# Reviewing minibinder substitutions against a Ruminococcus conserved domain protein

The target is a conserved domain protein from Ruminococcus.

Target sequence: MIIGDPYRFSVIFDRVEEWNEIENVNNGFFALCLDGKIFPKYMINAIIETSLHDVLSVLKAIPEDGDMFCLETEVCFKTIYDRVFPDDYDADDDYRYLLSPYALTDENCFIFILKNRDKVRIMGAELKYDIENSTHIFDDAEISVVELTENDIQQIIDKIEVYTH

Starting minibinder: NRRERFEKQFAEFIESLFEAFFENLEERFEKFIEELEESGDGEDVEEITKEFIEQVMKSFEEFLQRILSLLEDLEELYEEYRR

All structures and changes in binding described here are computed predictions, not measurements.

## Around the target's Met1, Ile2 and Pro6

The first variant changes the binder's Ser16 to Asn, Arg66 to Ala and Leu70 to Tyr. Ser16, in helix 1, rests against the target's Tyr42 and Met43 and hydrogen bonds to the Met43 backbone. In helix 2, Arg66 lies along target Asp14, Arg15 and Val16, bonding to the Arg15 backbone, and Leu70 contacts target Met1 and Phe29.

Predicted affinity decreases sharply, and the model cannot place the binder reliably. Alanine cannot replace arginine's hydrogen bond, and tyrosine may be too large for the leucine site, but the causes cannot be separated.

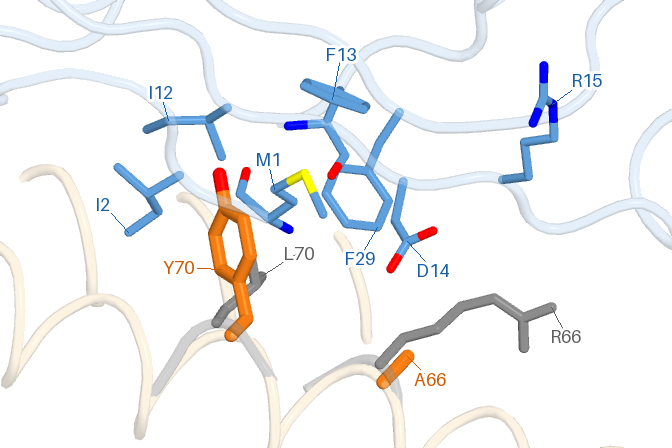
Leu70 to Tyr and Arg66 to Ala, laid onto the parent's pose near target Met1, Asp14, Arg15 and Phe29, with old side chains gray, new ones orange and target residues blue. Here and below, any dashes link polar atoms that lie close in one sampled model; some don't hold up in repeat predictions, and the text doesn't count them.

The starting design, still the parent, next receives Arg2 to Lys, Leu17 to Phe and Leu70 to Glu. Arg2 touches the target's Tyr7 and forms a salt bridge with its Asp35. Both leucines meet target Phe29, with Leu17 also reaching Met43 and Leu70 reaching Met1.

This variant falls far behind in the prediction, and its placement is uncertain too. Glutamate would put a charge against nonpolar side chains, and phenylalanine could crowd the same patch.

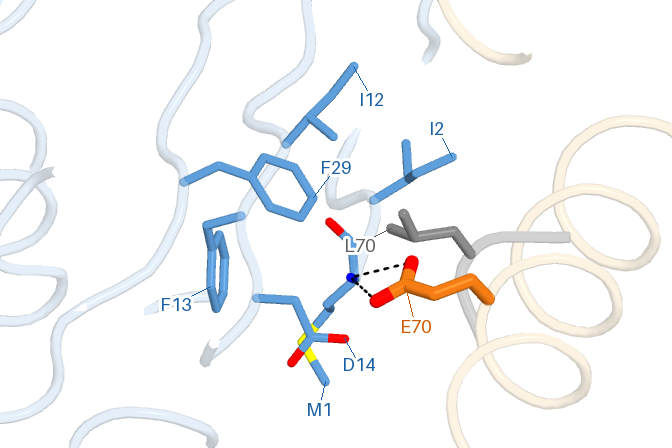
Leu70 to Glu, shown with target Met1, Ile2 and Phe29.

Phe63 to Asn is then paired with Asp73 to Gln, both in helix 2. Phe63 only grazes the target's Trp19, while Asp73 sits against target Ile2 and hydrogen bonds to its backbone.

The pair is predicted to be strongly deleterious, with no dependable binding geometry. The longer glutamine may miss the backbone bond, and losing a large hydrophobic residue at 63 could weaken the binder's own fold.

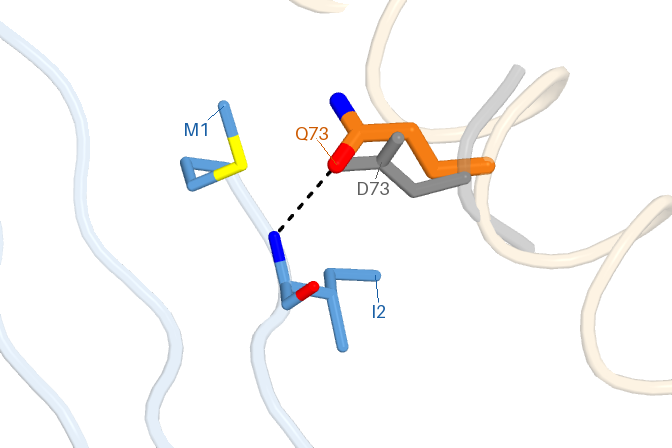
Asp73 to Gln beside target Met1 and Ile2.

Another variant combines Arg28 to Lys with Leu77 to Gln. Arg28 has only fleeting contact with the target's Glu18 and Glu21, and Leu77 packs against target Pro6.

The result is a poorer predicted binder. Lys28 bonds to the target's Glu18 backbone and Gln77 touches its Ile2 and Pro6, but the binder's Tyr78 and Tyr81 lose their hydrogen bonds to target Tyr7 and Asp5. A polar amide probably suits the proline ring less well than leucine and may unsettle this end of helix 2.

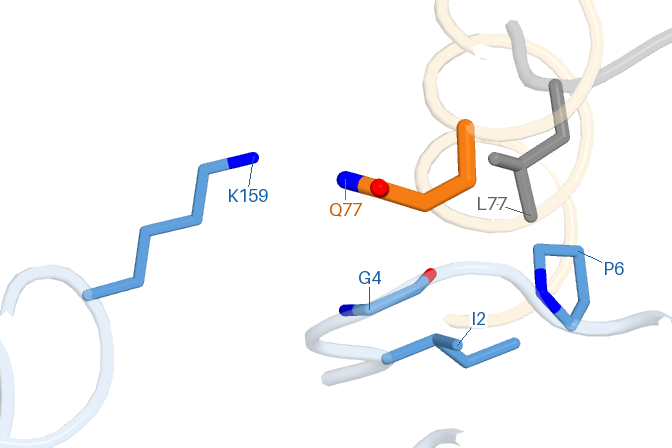
Leu77 to Gln near target Ile2, Gly4 and Pro6.

## The target's Ile38 to Met43 stretch and the Asp14 strand

In helix 1, the next substitutions are Phe13 to Tyr and Arg28 to Asn. Phe13 occupies a hydrophobic site formed by the target's Ile12, Phe29, Ala31, Ile38, Tyr42 and Met43, whereas Arg28 is peripheral.

Predicted affinity increases, and this variant becomes the parent. Tyr13 keeps those contacts except Ile12, and Asn28 makes no lasting contact. The site evidently accepts either aromatic ring, but the contacts do not explain the gain or show which substitution supplies it.

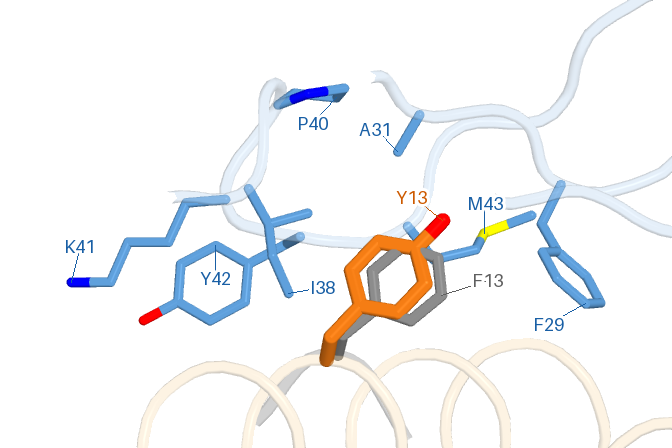
Phe13 to Tyr among target Phe29, Ala31, Ile38, Tyr42 and Met43.

On this parent come Glu12 to Arg, Ser16 to Lys and Asp73 to Met. Glu12 brushes the target's Lys41 and Tyr42. Ser16 touches target Tyr42 and bonds to the Met43 backbone, and Asp73 bonds to the target's Ile2 backbone.

The variant comes out behind in the prediction. Arg12 has no stable partner, Lys16 leans on target Met43, and Met73 lies against target Met1 and Ile2. Both backbone hydrogen bonds disappear, as does the one from the binder's Arg66 to target Arg15. Tyr13 gains a bond to the target's Pro40 backbone, but this and the added packing apparently do not compensate.

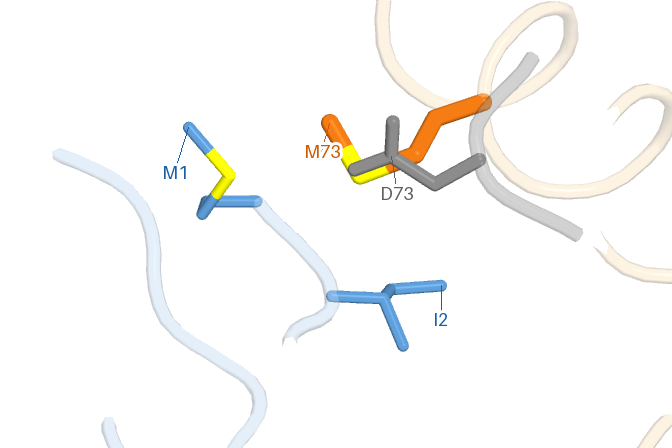
Asp73 to Met next to target Met1 and Ile2.

Helix 2 then takes Phe63 to Ile, Arg66 to Trp and Leu77 to Asn. Phe63 skims the target's Trp19. Arg66 now forms a salt bridge with target Asp14 as well as its bond to the Arg15 backbone, and Leu77 covers target Asp5, Pro6 and Tyr7.

A large decrease in predicted affinity follows. Trp66 spreads over the target's Asp14, Val16, Phe29 and Met43 and still bonds to the Arg15 backbone, but it cannot form the salt bridge. Asn77 retains only target Pro6, and Ile63 has no steady contact. The lost charge pair and the thinner nonpolar cover at 77 are both plausible causes.

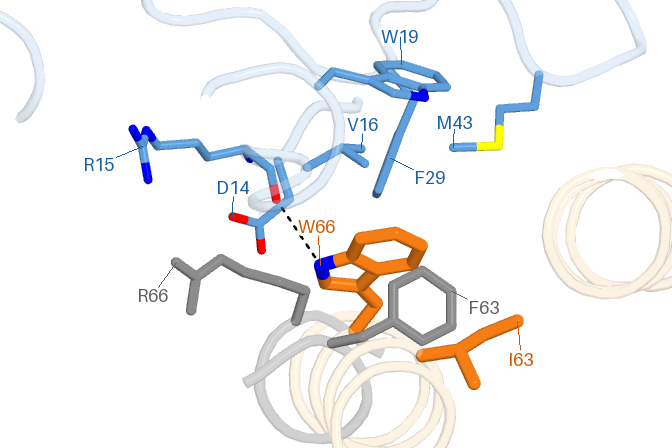
Arg66 to Trp and Phe63 to Ile, with target Asp14, Arg15, Val16, Trp19, Phe29 and Met43.

## The target's Tyr7, Lys37 and the Glu18 helix

Arg3 to Val, Glu34 to Lys and Lys58 to Arg make up the next variant. Arg3 lies against the target's Tyr7, and the other two have no regular target partner.

The set is predicted to be neutral, so the parent stays. Val3 still meets target Tyr7, while Lys34 and Arg58 stay unengaged. That contact seems to need some aliphatic surface, but no positive charge.

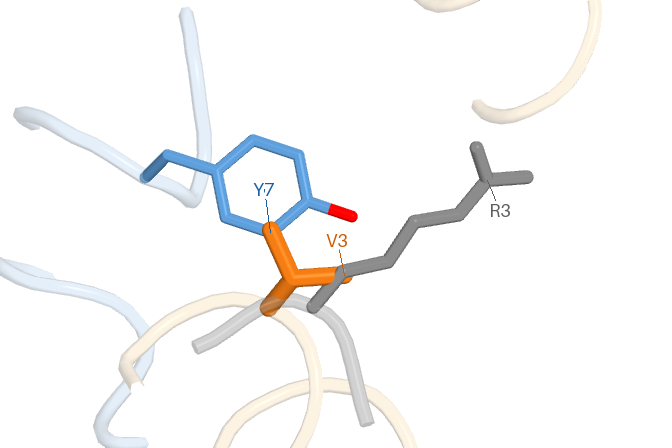
Arg3 to Val beside target Tyr7.

Asn24 to Tyr is tested together with Glu62 to Lys. Asn24 touches the target's Trp19, and Glu62 sits close to the like charges of target Glu17 and Glu18.

Predicted affinity is essentially unchanged, and neither substitution is kept. Tyr24 contacts both Glu18 and Trp19 of the target, while Lys62 hardly reaches Glu18. Removing the apparent repulsion brings no evident benefit, perhaps because water screens these charges.

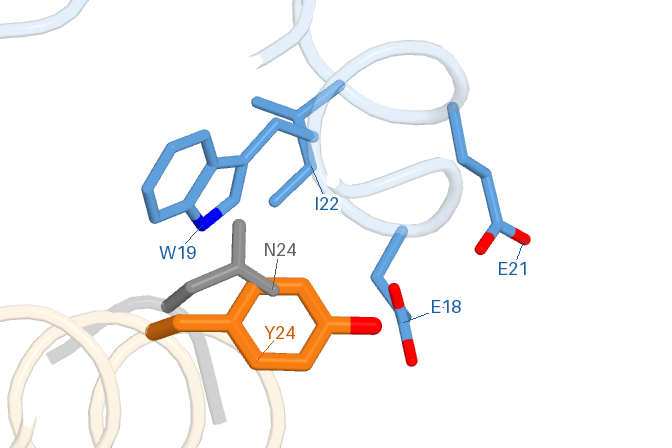
Asn24 to Tyr near target Glu18, Trp19, Glu21 and Ile22.

The following variant carries Gln9 to His and Phe21 to Asp. Gln9 rests on the target's Lys37 and Ile38 and hydrogen bonds to the Ile38 backbone. Phe21 has slight contact with target Trp19.

It finishes level with the parent in the prediction and is set aside. His9 preserves the packing without the backbone bond, and Asp21 gains a hydrogen bond to target Trp19. The two changes may offset each other, or both may matter little.

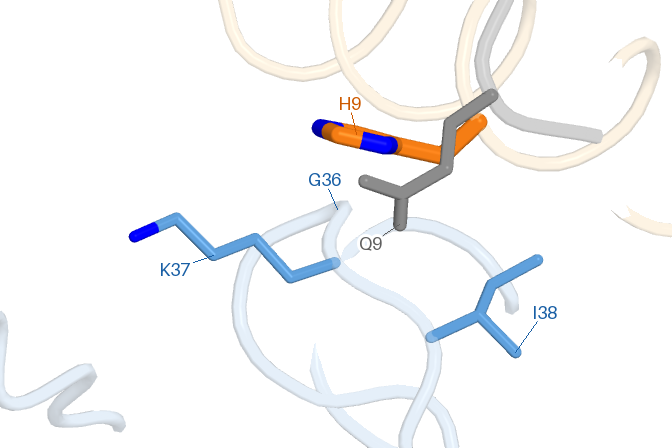
Gln9 to His alongside target Gly36, Lys37 and Ile38.

Arg3 to Val and Asn24 to Tyr return, joined by Arg82 to Gly near the binder's C-terminus. In the parent, Arg3 touches target Tyr7, Asn24 touches target Trp19, and Arg82 has no steady contact.

This is a better predicted binder, and all three substitutions carry forward. Val3 keeps the target's Tyr7, Gly82 just reaches it, and Tyr24 spans target Glu18 and Trp19. Elsewhere, the binder's Phe6 gains target Ile12 and its Lys31 pairs with target Glu21, while its Tyr78 loses packing on Tyr7. The broader tyrosine contact may help, but Val3 and Tyr24 each appeared in a neutral variant, so the gain can be assigned only to the combination.

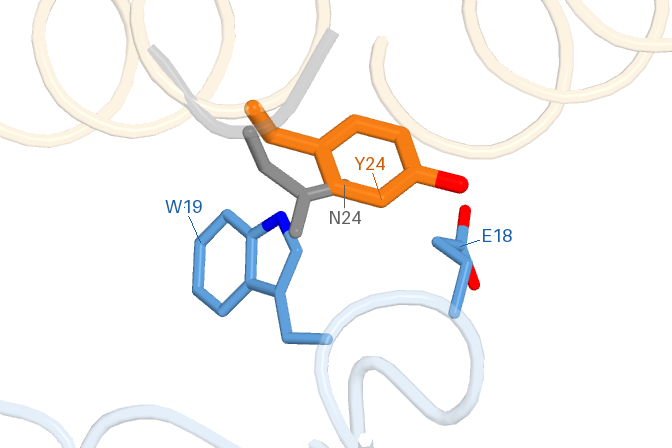
Asn24 to Tyr against target Glu18 and Trp19.

## The target's Asp35 loop and the acidic rim

The updated parent receives Arg2 to Pro, Glu27 to Ala and Lys58 to Arg. Arg2 contacts the target's Tyr7 and forms a salt bridge with its Asp35, but also lies near the positive target Arg8. Glu27 is near the negative target Glu21, and Lys58 has no stable partner.

The prediction shows no appreciable change, and the parent is retained. Pro2 keeps only target Tyr7, Ala27 and Arg58 make no lasting contacts, and the binder's Lys31 loses its pairing with target Glu21. Relief of two repulsions may balance the loss of two salt bridges.

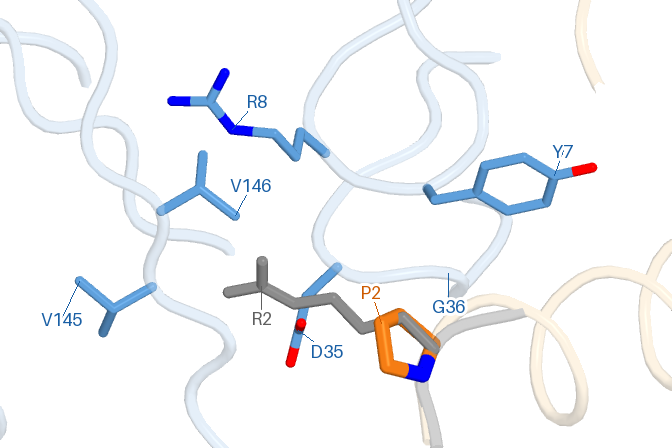
Arg2 to Pro near target Tyr7, Arg8 and Asp35.

Arg2 to Pro is next combined with Asn28 to Leu and Ser59 to Ile. Arg2 has the same contacts around target Tyr7 and Asp35, and neither Asn28 nor Ser59 steadily touches the target.

These substitutions are predicted to be neutral and are not adopted. Pro2 again meets target Tyr7, and Leu28 stays off the interface. Ile59 reaches target Glu18, whose backbone gains a hydrogen bond from the binder's Tyr24. A hydrophobic side chain probably earns little against a glutamate.

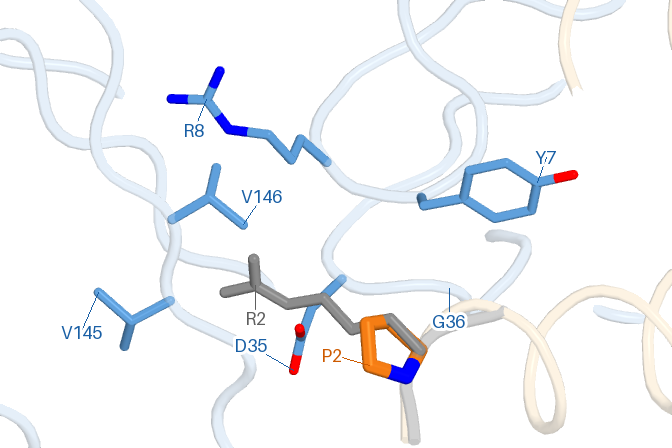
Arg2 to Pro, drawn with target Tyr7, Asp35 and Gly36.

A further variant joins Arg2 to Pro with Lys58 to Arg and Phe60 to Thr. Of the three old residues, only Arg2 holds the target, through Tyr7 and Asp35.

The variant comes out ahead in the prediction and becomes the parent. Pro2 rests on target Tyr7, and Thr60 makes no steady contact. Arg58 now forms a salt bridge with target Glu18, which the binder's Tyr24 and Ser59 also engage, although the Lys31 salt bridge is lost. Since Pro2 and Arg58 were neutral alongside Ala27, Thr60 may adjust how the helices sit and bring Arg58 within reach. No variant tests it alone.

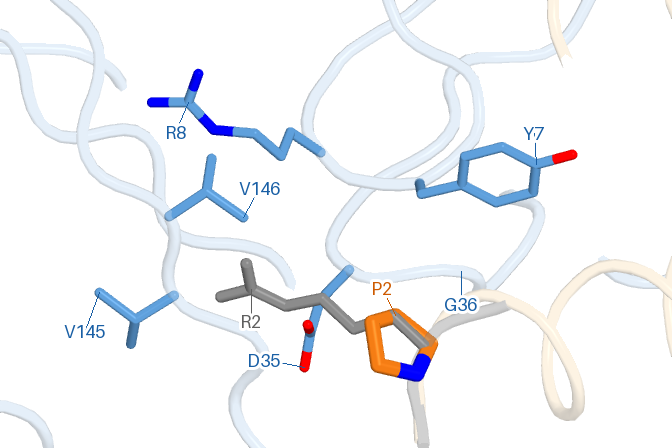
Arg2 to Pro by target Tyr7, Arg8, Asp35 and Gly36.

## The target's Tyr42 and Met43

Ser16 to Met, Ser59 to Arg and Tyr78 to Val are made together. Ser16 touches the target's Tyr42 and bonds to its Met43 backbone, Ser59 contacts target Glu18, and Tyr78 only grazes target Tyr7.

The combination is a much poorer predicted binder. Met16 lies against target Tyr42 and Met43 without the hydrogen bond, Arg59 scarcely reaches target Glu17 and Glu18, and Val78 meets target Tyr7. The binder's Arg5, Gln9 and Phe10 each lose a packing contact, suggesting that a bulkier residue at 16 displaces helix 1. That would fit the Asn16 and Lys16 results, though each came with other substitutions.

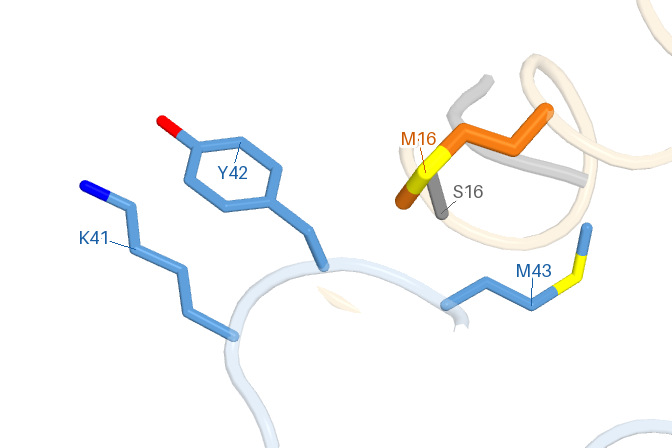
Ser16 to Met beside target Lys41, Tyr42 and Met43.

## The complete interface

The best design carries Arg2 to Pro, Arg3 to Val, Phe13 to Tyr, Asn24 to Tyr, Arg28 to Asn, Lys58 to Arg, Phe60 to Thr and Arg82 to Gly. It is a far better predicted binder than the start, with a confidently modelled interface.

Final sequence: NPVERFEKQFAEYIESLFEAFFEYLEENFEKFIEELEESGDGEDVEEITKEFIEQVMRSTEEFLQRILSLLEDLEELYEEYGR

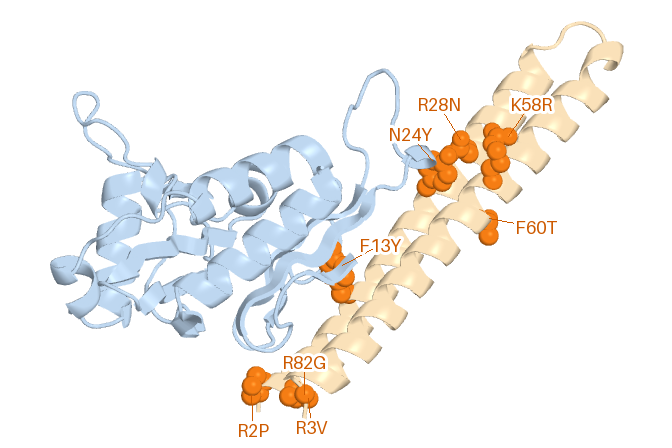
The whole final complex, with the target pale blue, the binder pale orange and side chains that differ from the start as orange spheres.

The predictions favor a hydrophobic center, although every variant changes several residues and so preferences at single positions are inferences. The binder's Phe6, Phe10 and Tyr13 gather around target Ile38, Leu17 and Leu70 cover target Phe29, and Leu77 covers target Ile2 and Pro6. Aromatic rings suit the first group, and leucine suits the rest.

Around that center, the predictions favor polar side chains that reach the target's backbone: Ser16 to target Met43, Asp73 to target Ile2, and Arg66 to target Arg15, with a salt bridge to Asp14. The edges are more permissive. Small nonpolar residues at binder positions 2 and 3 suffice against target Tyr7, and Tyr24 and Arg58 fit around target Glu18 and Trp19.

The changes to avoid are those that recur in poorer predicted binders: enlarging Ser16, replacing Phe63, Arg66 or Asp73, and putting polar or charged side chains at 70 or 77. In these models, extra packing does not make up for losing a well-placed polar anchor.